A helical minibinder for inorganic pyrophosphatase

The target is an inorganic pyrophosphatase from the Terrabacteria group, an enzyme that hydrolyses pyrophosphate to phosphate. The site is one face of its C-terminal helix, together with the neighbouring N-terminal strand.

Target sequence: MEKIYEAIIEIPMGTKNKYEIDKKNDRIKLDRVLYSPMTYPAEYGFLEFTLAEDNDPLDILVLASSKTFPGCVVDARVVGYLDMVDNGEPDQKIIGVVDSDPRFSHVNEIGDIQVHTRREIKHFFKTYKDLQQNKTVEVYDFHDKIDALELILECKKRYIDNKKK

Starting binder, 73 residues: QLRVAQLSPRDQRLFNLIVDELEAADFSPEAIEEALSLLDIFSPEGQELMREYIEEYLFGGEAARRRLRRRRR

The predicted pose of the binder on its target:
Amino acid sequence: MEKIYEAIIEIPMGTKNKYEIDKKNDRIKLDRVLYSPMTYPAEYGFLEFTLAEDNDPLDILVLASSKTFPGCVVDARVVGYLDMVDNGEPDQKIIGVVDSDPRFSHVNEIGDIQVHTRREIKHFFKTYKDLQQNKTVEVYDFHDKIDALELILECKKRYIDNKKK
Amino acid sequence: QLRVAQLSPRDQRLFNLIVDELEAADFSPEAIEEALSLLDIFSPEGQELMREYIEEYLFGGEAARRRLRRRRR
């Protein structure tokens, strides 16, 4: 069974500029640039209407064969998540693929992603903050699609509960 | 109550999370459609229980909705 979510892209693959979408002024603002010469290995953004434990929307990395642009809405087919901790706080990354991209049509679980691609993703997150002061990042392992769906549902519930306040 | 407790721990967590989302959306048609799209993540027993829960809400009226909410508390 396929579960597809709309992801909003903040950092296109192969780039290192994090953009912020300023809807008040209909502008795209450069929020920050990675301190490292590394670039993101896939499309990076977030799932709307979610709150992670750090009170930011839940992050998602979307594998794509061609880059998009900041603010692009992508239909992402979720296949797992990467378990990691940033400065003592959970910082899980949902892993998905562009649902409409035929190069990923047979990818339905984390294990369907090429081994080297999975290694590149872990390596990127292990090292991309190495030049920043006072950072600690611990990257653990990938989890399956059902675990990722549960995480998404938890973050949607947190979002809903926060709005009732 | 006992039937939800008979599911695997993972199915129990997923069941409750989906029901929480349904209740927050007041069982809107869109939320029901989303919940039905997730049935395949469950074991066969979990699928049946979630389907029955949604059907009881849709066709059981006000008394059923109160009963369903109490069974979860």

All structures and binding outcomes here are computed predictions, untested by experiment.

The target helix runs from an acidic stretch (Asp147, Glu150, Glu154) to a basic one (Lys156, Lys157, Lys164), with Ile146, Leu149, Leu153 and Ile160 forming a hydrophobic stripe. The binder lays helix 2 along it, while helix 3 reaches the target's Met1 and Lys3. Each mutant is built on the current lead, initially this starting design.

1. Engineered into the starting design, L39E is predicted to loosen binding. Binder Leu39 has no steady target contact, yet the mutant cannot be placed reliably. The contacts do not explain this; the leucine may support the binder's own fold.

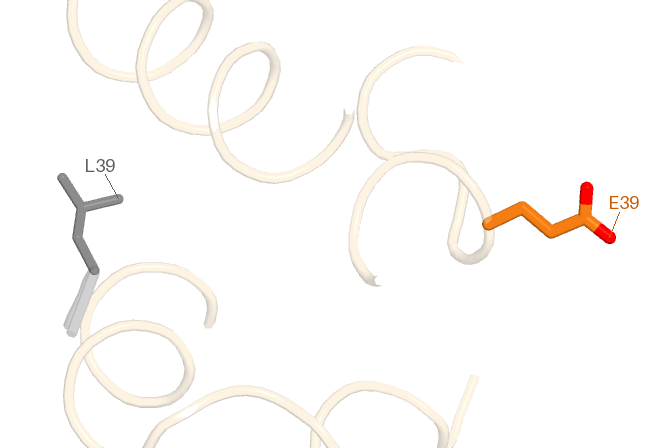
L39E on the earlier pose, old side chain gray and new orange, with no target residue (blue in other close-ups) near enough to draw. In every panel, a dashed line is a polar contact in that particular model; some don't hold up in repeat predictions, and the text doesn't count them.

2. Put simply, L17R, D20E and E34D make the modelled binder stick less tightly. Binder Leu17 originally lies against target Leu153, Glu154 and Lys157, Asp20 touches Lys157, and Glu34 pairs with Lys156. The mutant finds no convincing pose. Charge against the hydrophobic stripe is a plausible cause, though no mutation is isolated.

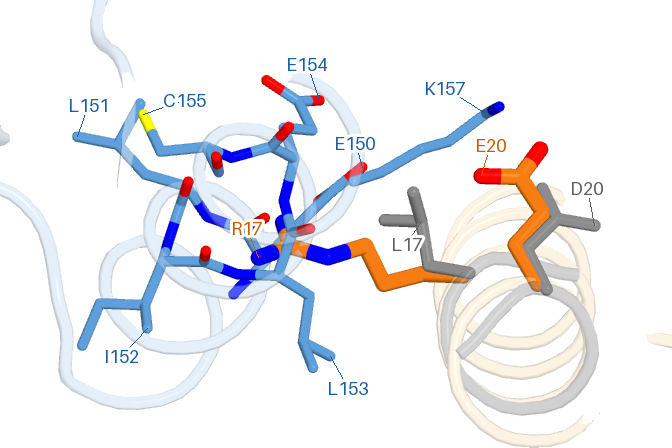
L17R and D20E on the earlier pose, near target Glu150, Leu153, Glu154 and Lys157.

3. The complex bearing R13H, S37F and D40L is expected to be looser than the lead's. Binder Arg13 normally forms a salt bridge with target Glu150, Ser37 grazes Met1 and Lys3, and Asp40 rests on Met1. A shorter, mostly neutral histidine could lose that bridge, but the new placement is too uncertain to tell.

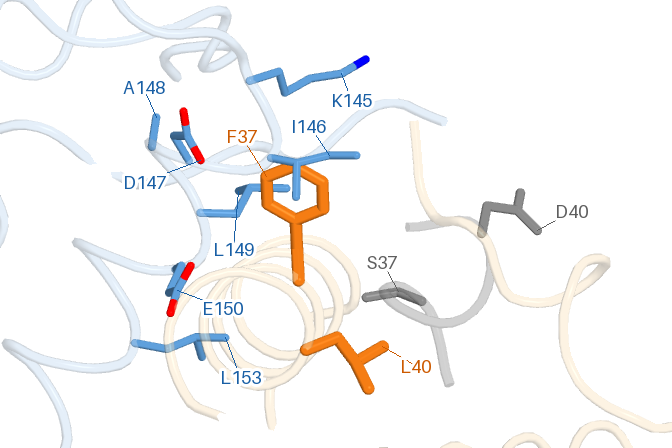
S37F and D40L on the earlier pose, with target Lys145, Ile146, Leu149 and Leu153.

4. On its own, L38D weakens predicted binding. Binder Leu38 leans on target Lys3. Aspartate could in principle pair with that lysine, but no dependable pose emerges, and the starting design remains the lead.

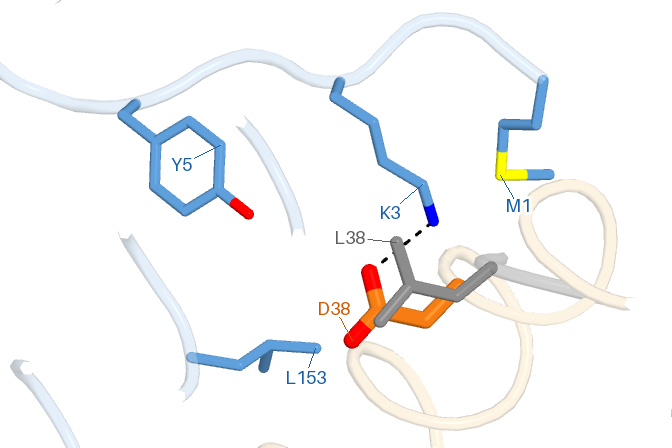
L38D with target Met1, Lys3, Tyr5 and Leu153.

5. D40T leaves the binder sticking about as before in the prediction. Binder Asp40 rests against target Met1, whereas threonine only brushes it, suggesting this contact matters little here. The mutation is not kept.

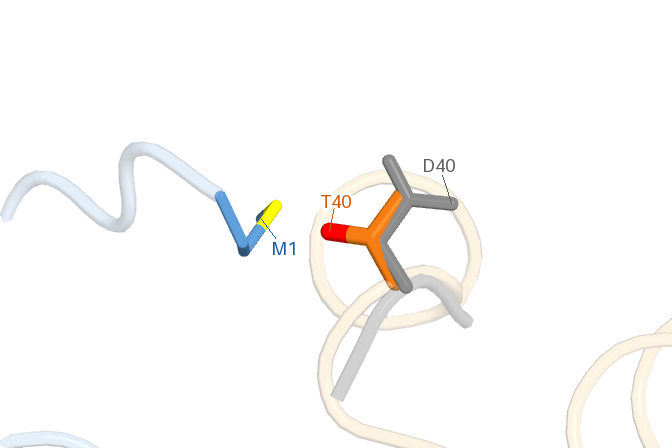
D40T beside target Met1.

6. With E21L, D26N, L38D and I41M, the complex is predicted to be far tighter, and this mutant becomes the current lead. Binder residue 21 trades its salt bridge to target Lys156 for packing against Leu153, Lys156 and Lys157. Met41 settles on target Leu149 and Leu153, where Ile41 hardly reached the surface. Asp38 now pairs with target Lys3, while residue 26 stays out of contact. Better coverage of the hydrophobic stripe probably helps, though the credit cannot be divided. Notably, L38D, harmful alone, is accommodated in this company.

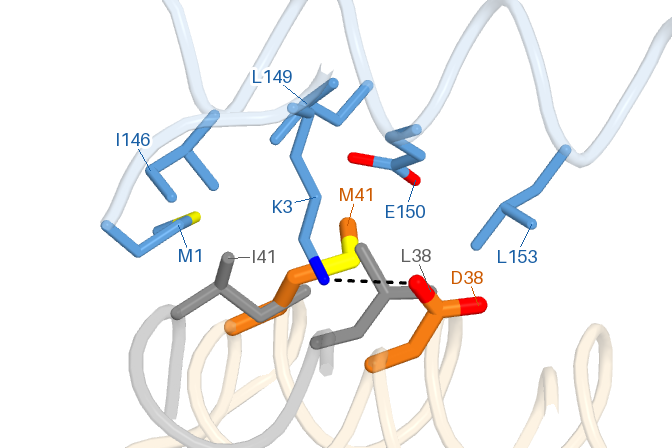
I41M and L38D with target Met1, Lys3, Leu149 and Leu153.

7. Introduced into the new lead, L14I, V19A and A64G tighten computed binding and are carried forward. Binder Ile14 lies against target Glu150 as leucine did, and positions 19 and 64 make no lasting contact. Elsewhere, binder Arg10 gains a salt bridge to Asp144 and Ile18 meets Leu153, while Asp40 loses a bridge to Lys3. The benefit may come from a subtle resettling of the helices.

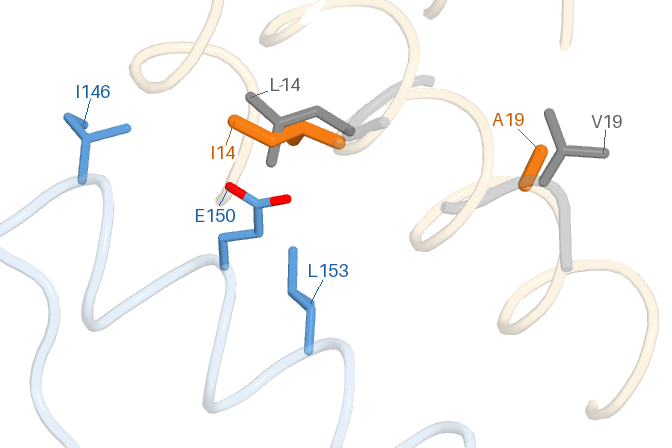
L14I and V19A with target Ile146, Glu150 and Leu153.

8. V4I, S8D, I14L and A19I make the modelled binder hold less tightly. Binder Leu14 still touches target Glu150, the other mutated positions stay off the interface, and Leu21 even picks up target Leu153. The contacts offer no explanation, although this and the previous mutant both fit a preference for Ile14 or a small residue 19.

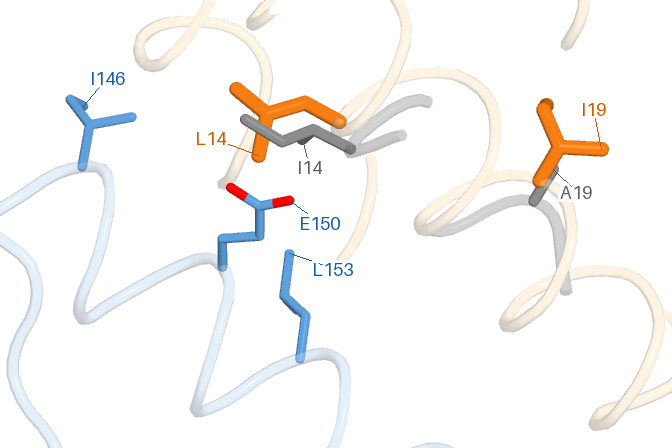
I14L and A19I with target Ile146, Glu150 and Leu153.

9. The complex bearing L21A is predicted to be far looser than the lead's. In the lead, binder Leu21 lies against target Lys156 and Lys157; with alanine, the binder has no well-defined placement. Lysines have long hydrocarbon stems, and a methyl group is probably too small to cover them.

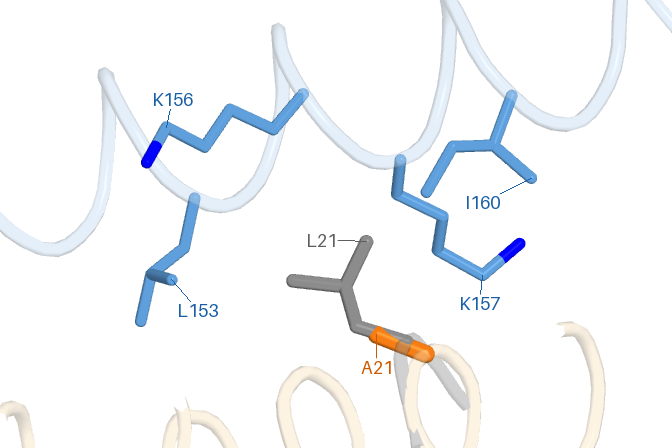
L21A with target Leu153, Lys156, Lys157 and Ile160.

10. Engineered into the current lead, I14D sharply loosens predicted binding. Binder Ile14 sits against target Glu150, so aspartate would replace nonpolar packing with a meeting of like charges. That may be why no reliable pose survives.

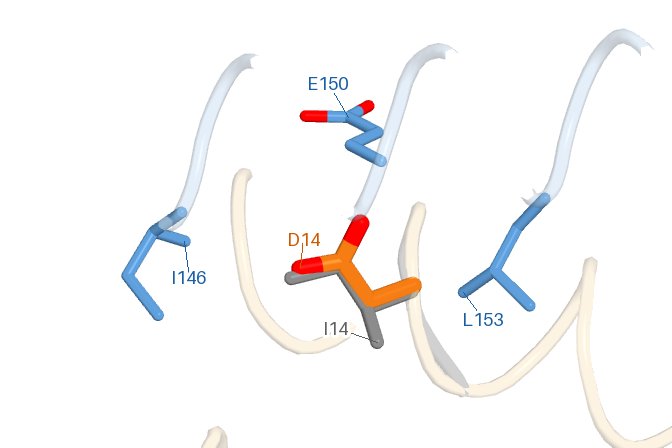
I14D on the earlier pose, facing target Ile146, Glu150 and Leu153.

11. D40T, now in the current lead, is expected to make the binder stick more tightly, and it is kept. Threonine maintains the contact with target Met1. Nearby, binder Asp38 gains packing against Leu149, and Met41 leaves Leu153 while gaining Lys3 and Lys145. The same mutation was neutral earlier, so its value may depend on these changed neighbours.

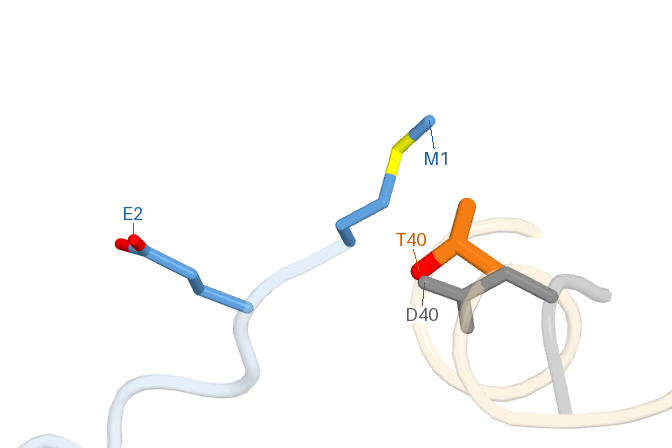
D40T beside target Met1 and Glu2.

12. With L39E, the computed complex is far looser than the current lead's. Neither leucine nor glutamate at binder position 39 holds a target contact, yet the binder docks differently. As in the first mutant, an indirect effect on its own helix packing seems plausible.

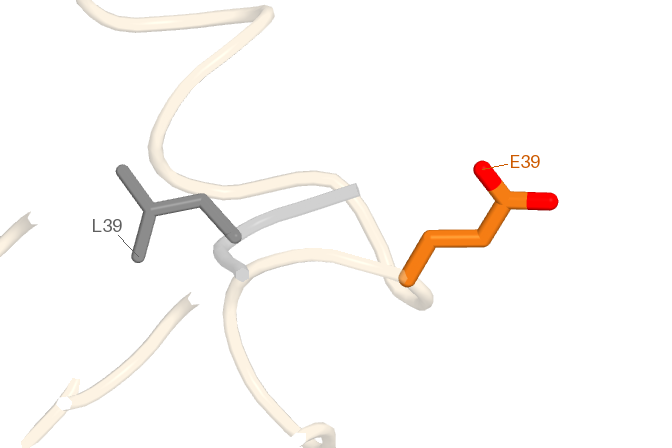
L39E with the old binder laid onto the new pose and no target residue near enough to draw.

13. Together, R10I, L21E, E34N and T40R greatly weaken predicted binding. In the lead, binder Arg10 pairs with target Asp144 and Asp147, Glu34 with Lys3 and Lys156, while Leu21 covers Lys156 and Lys157 and Thr40 touches Met1. The mutant has no trustworthy pose. Losing complementary charges along with the leucine is probably too much, but the individual costs are unknown.

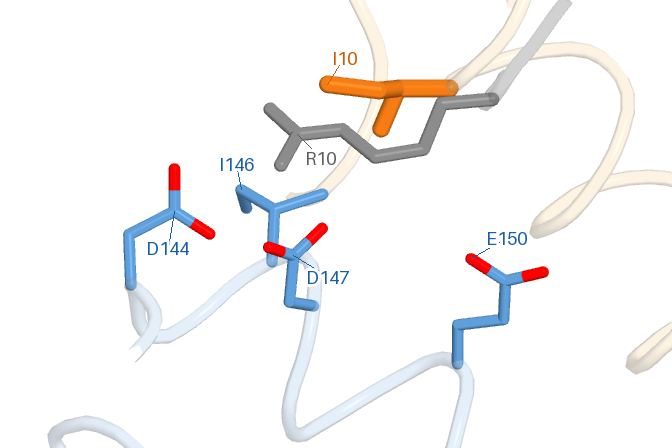
R10I on the earlier pose, with target Asp144, Ile146, Asp147 and Glu150.

14. Put simply, R10S, R13K, A24E and T40K make the modelled binder stick less tightly. Binder Ser10 loses arginine's hold on target Asp144, Ile146 and Asp147. Lys13 keeps the bridge to target Glu150 and adds Glu154, and Lys40 still touches Met1. Binder Glu24 meets Ile160 and pairs with Lys164, while Asp20 pairs with Lys157. These new bridges, probably solvent-exposed, seem not to repay the loss of Arg10.

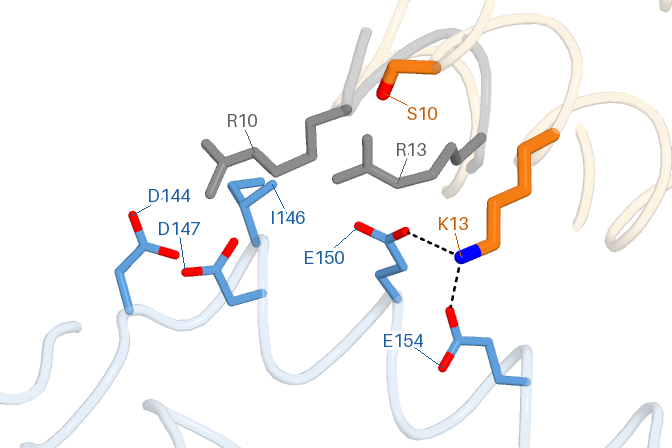
R13K and R10S with target Asp144, Ile146, Asp147, Glu150 and Glu154.

15. The complex bearing I14T, E30A, M41I and S43G is expected to be looser. Binder Thr14 hydrogen-bonds to target Glu150 in place of packing, and Ile41 keeps Leu149 but exchanges Lys3 and Lys145 for Leu153. Positions 30 and 43 remain off the interface. Binder Arg10 switches from Asp144 to Glu150, and Asp38 leaves Leu149. Gains between binder Asp20 and Lys157, and binder Leu21 and Ile160, apparently do not compensate.

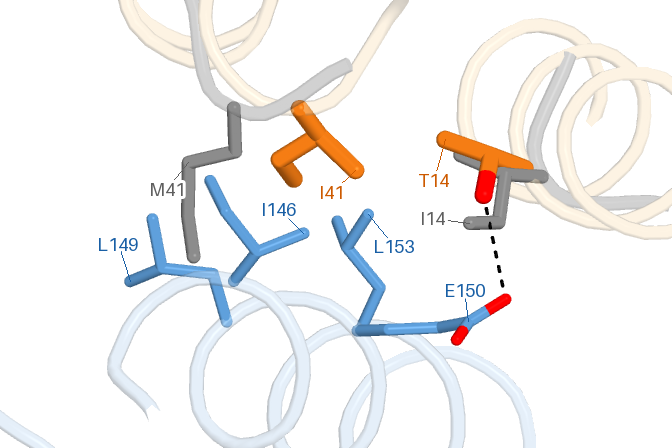
M41I and I14T, with the old binder laid onto the new pose, near target Ile146, Leu149, Glu150 and Leu153.

16. Built into the current lead, I18V, D20A, L21I and E34M loosen predicted binding severely. Binder Val18 and Ala20 retain target Leu153 and Lys157 respectively, while Ile21 keeps Lys157 but trades Lys156 for Leu153 and Ile160. Met34 merely skims target Lys3 and Lys156, where glutamate formed salt bridges. Packing of binder Arg13 on Glu150 and Asp38 on Leu149 also goes. The lost bridges are a likely contributor, though not tested separately.

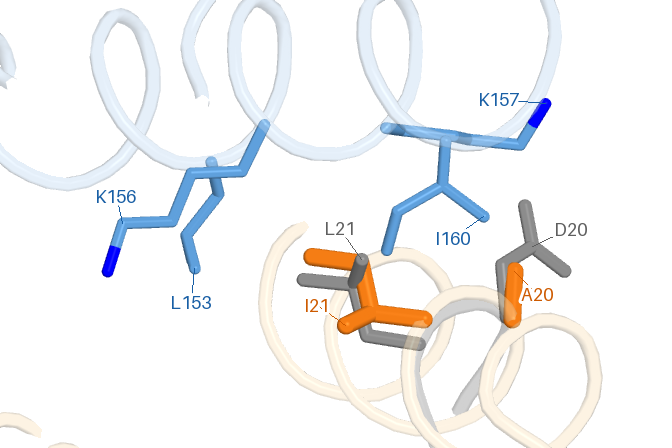
L21I and D20A with target Leu153, Lys156, Lys157 and Ile160.

The best design is mutant 11, which carries L14I, V19A, E21L, D26N, L38D, D40T, I41M and A64G. It is predicted to bind far better than the start, with a confidently modelled interface.

Final sequence: QLRVAQLSPRDQRIFNLIADLLEAANFSPEAIEEALSDLTMFSPEGQELMREYIEEYLFGGEAGRRRLRRRRR

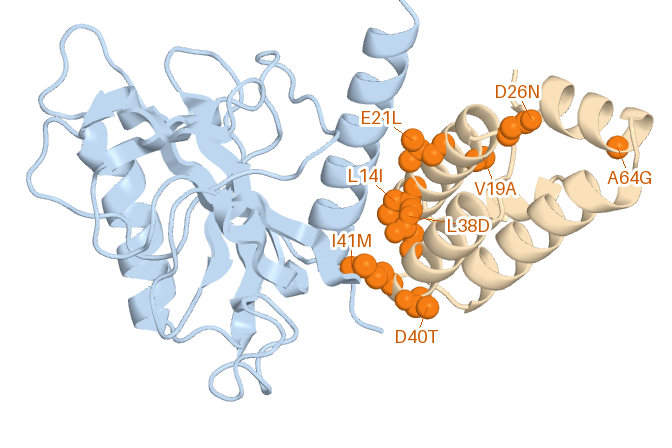
The final complex, target pale blue and binder pale orange, with side chains that differ from the start as orange spheres.

Against this target, the predictions favor a nonpolar centre flanked by complementary charges. On binder helix 2, that means Arg10 facing target Asp144 and Asp147, and Arg13 facing Glu150. Binder Ile14, Leu17, Ile18 and Leu21 then cover target Leu153 and the stems of the surrounding charged residues. Single mutations support Ile14 and Leu21 most directly.

On helix 3, the favored arrangement has acidic Glu34 and Asp38 engaging target Lys3, with Glu34 also reaching Lys156 and Ser37 hydrogen-bonding to Lys3. Binder Thr40 rests on target Met1, and the long, flexible Met41 spans target Lys3, Lys145 and Leu149.

The predictions disfavor an acid at binder position 14, alanine at 21, and glutamate in place of Leu39, even though that leucine makes no steady target contact. Every combination that removes Arg10 or Glu34 also fares worse. Extra salt bridges do not guarantee tighter predicted binding, and a neutral or harmful mutation can be worth revisiting once its neighbours change.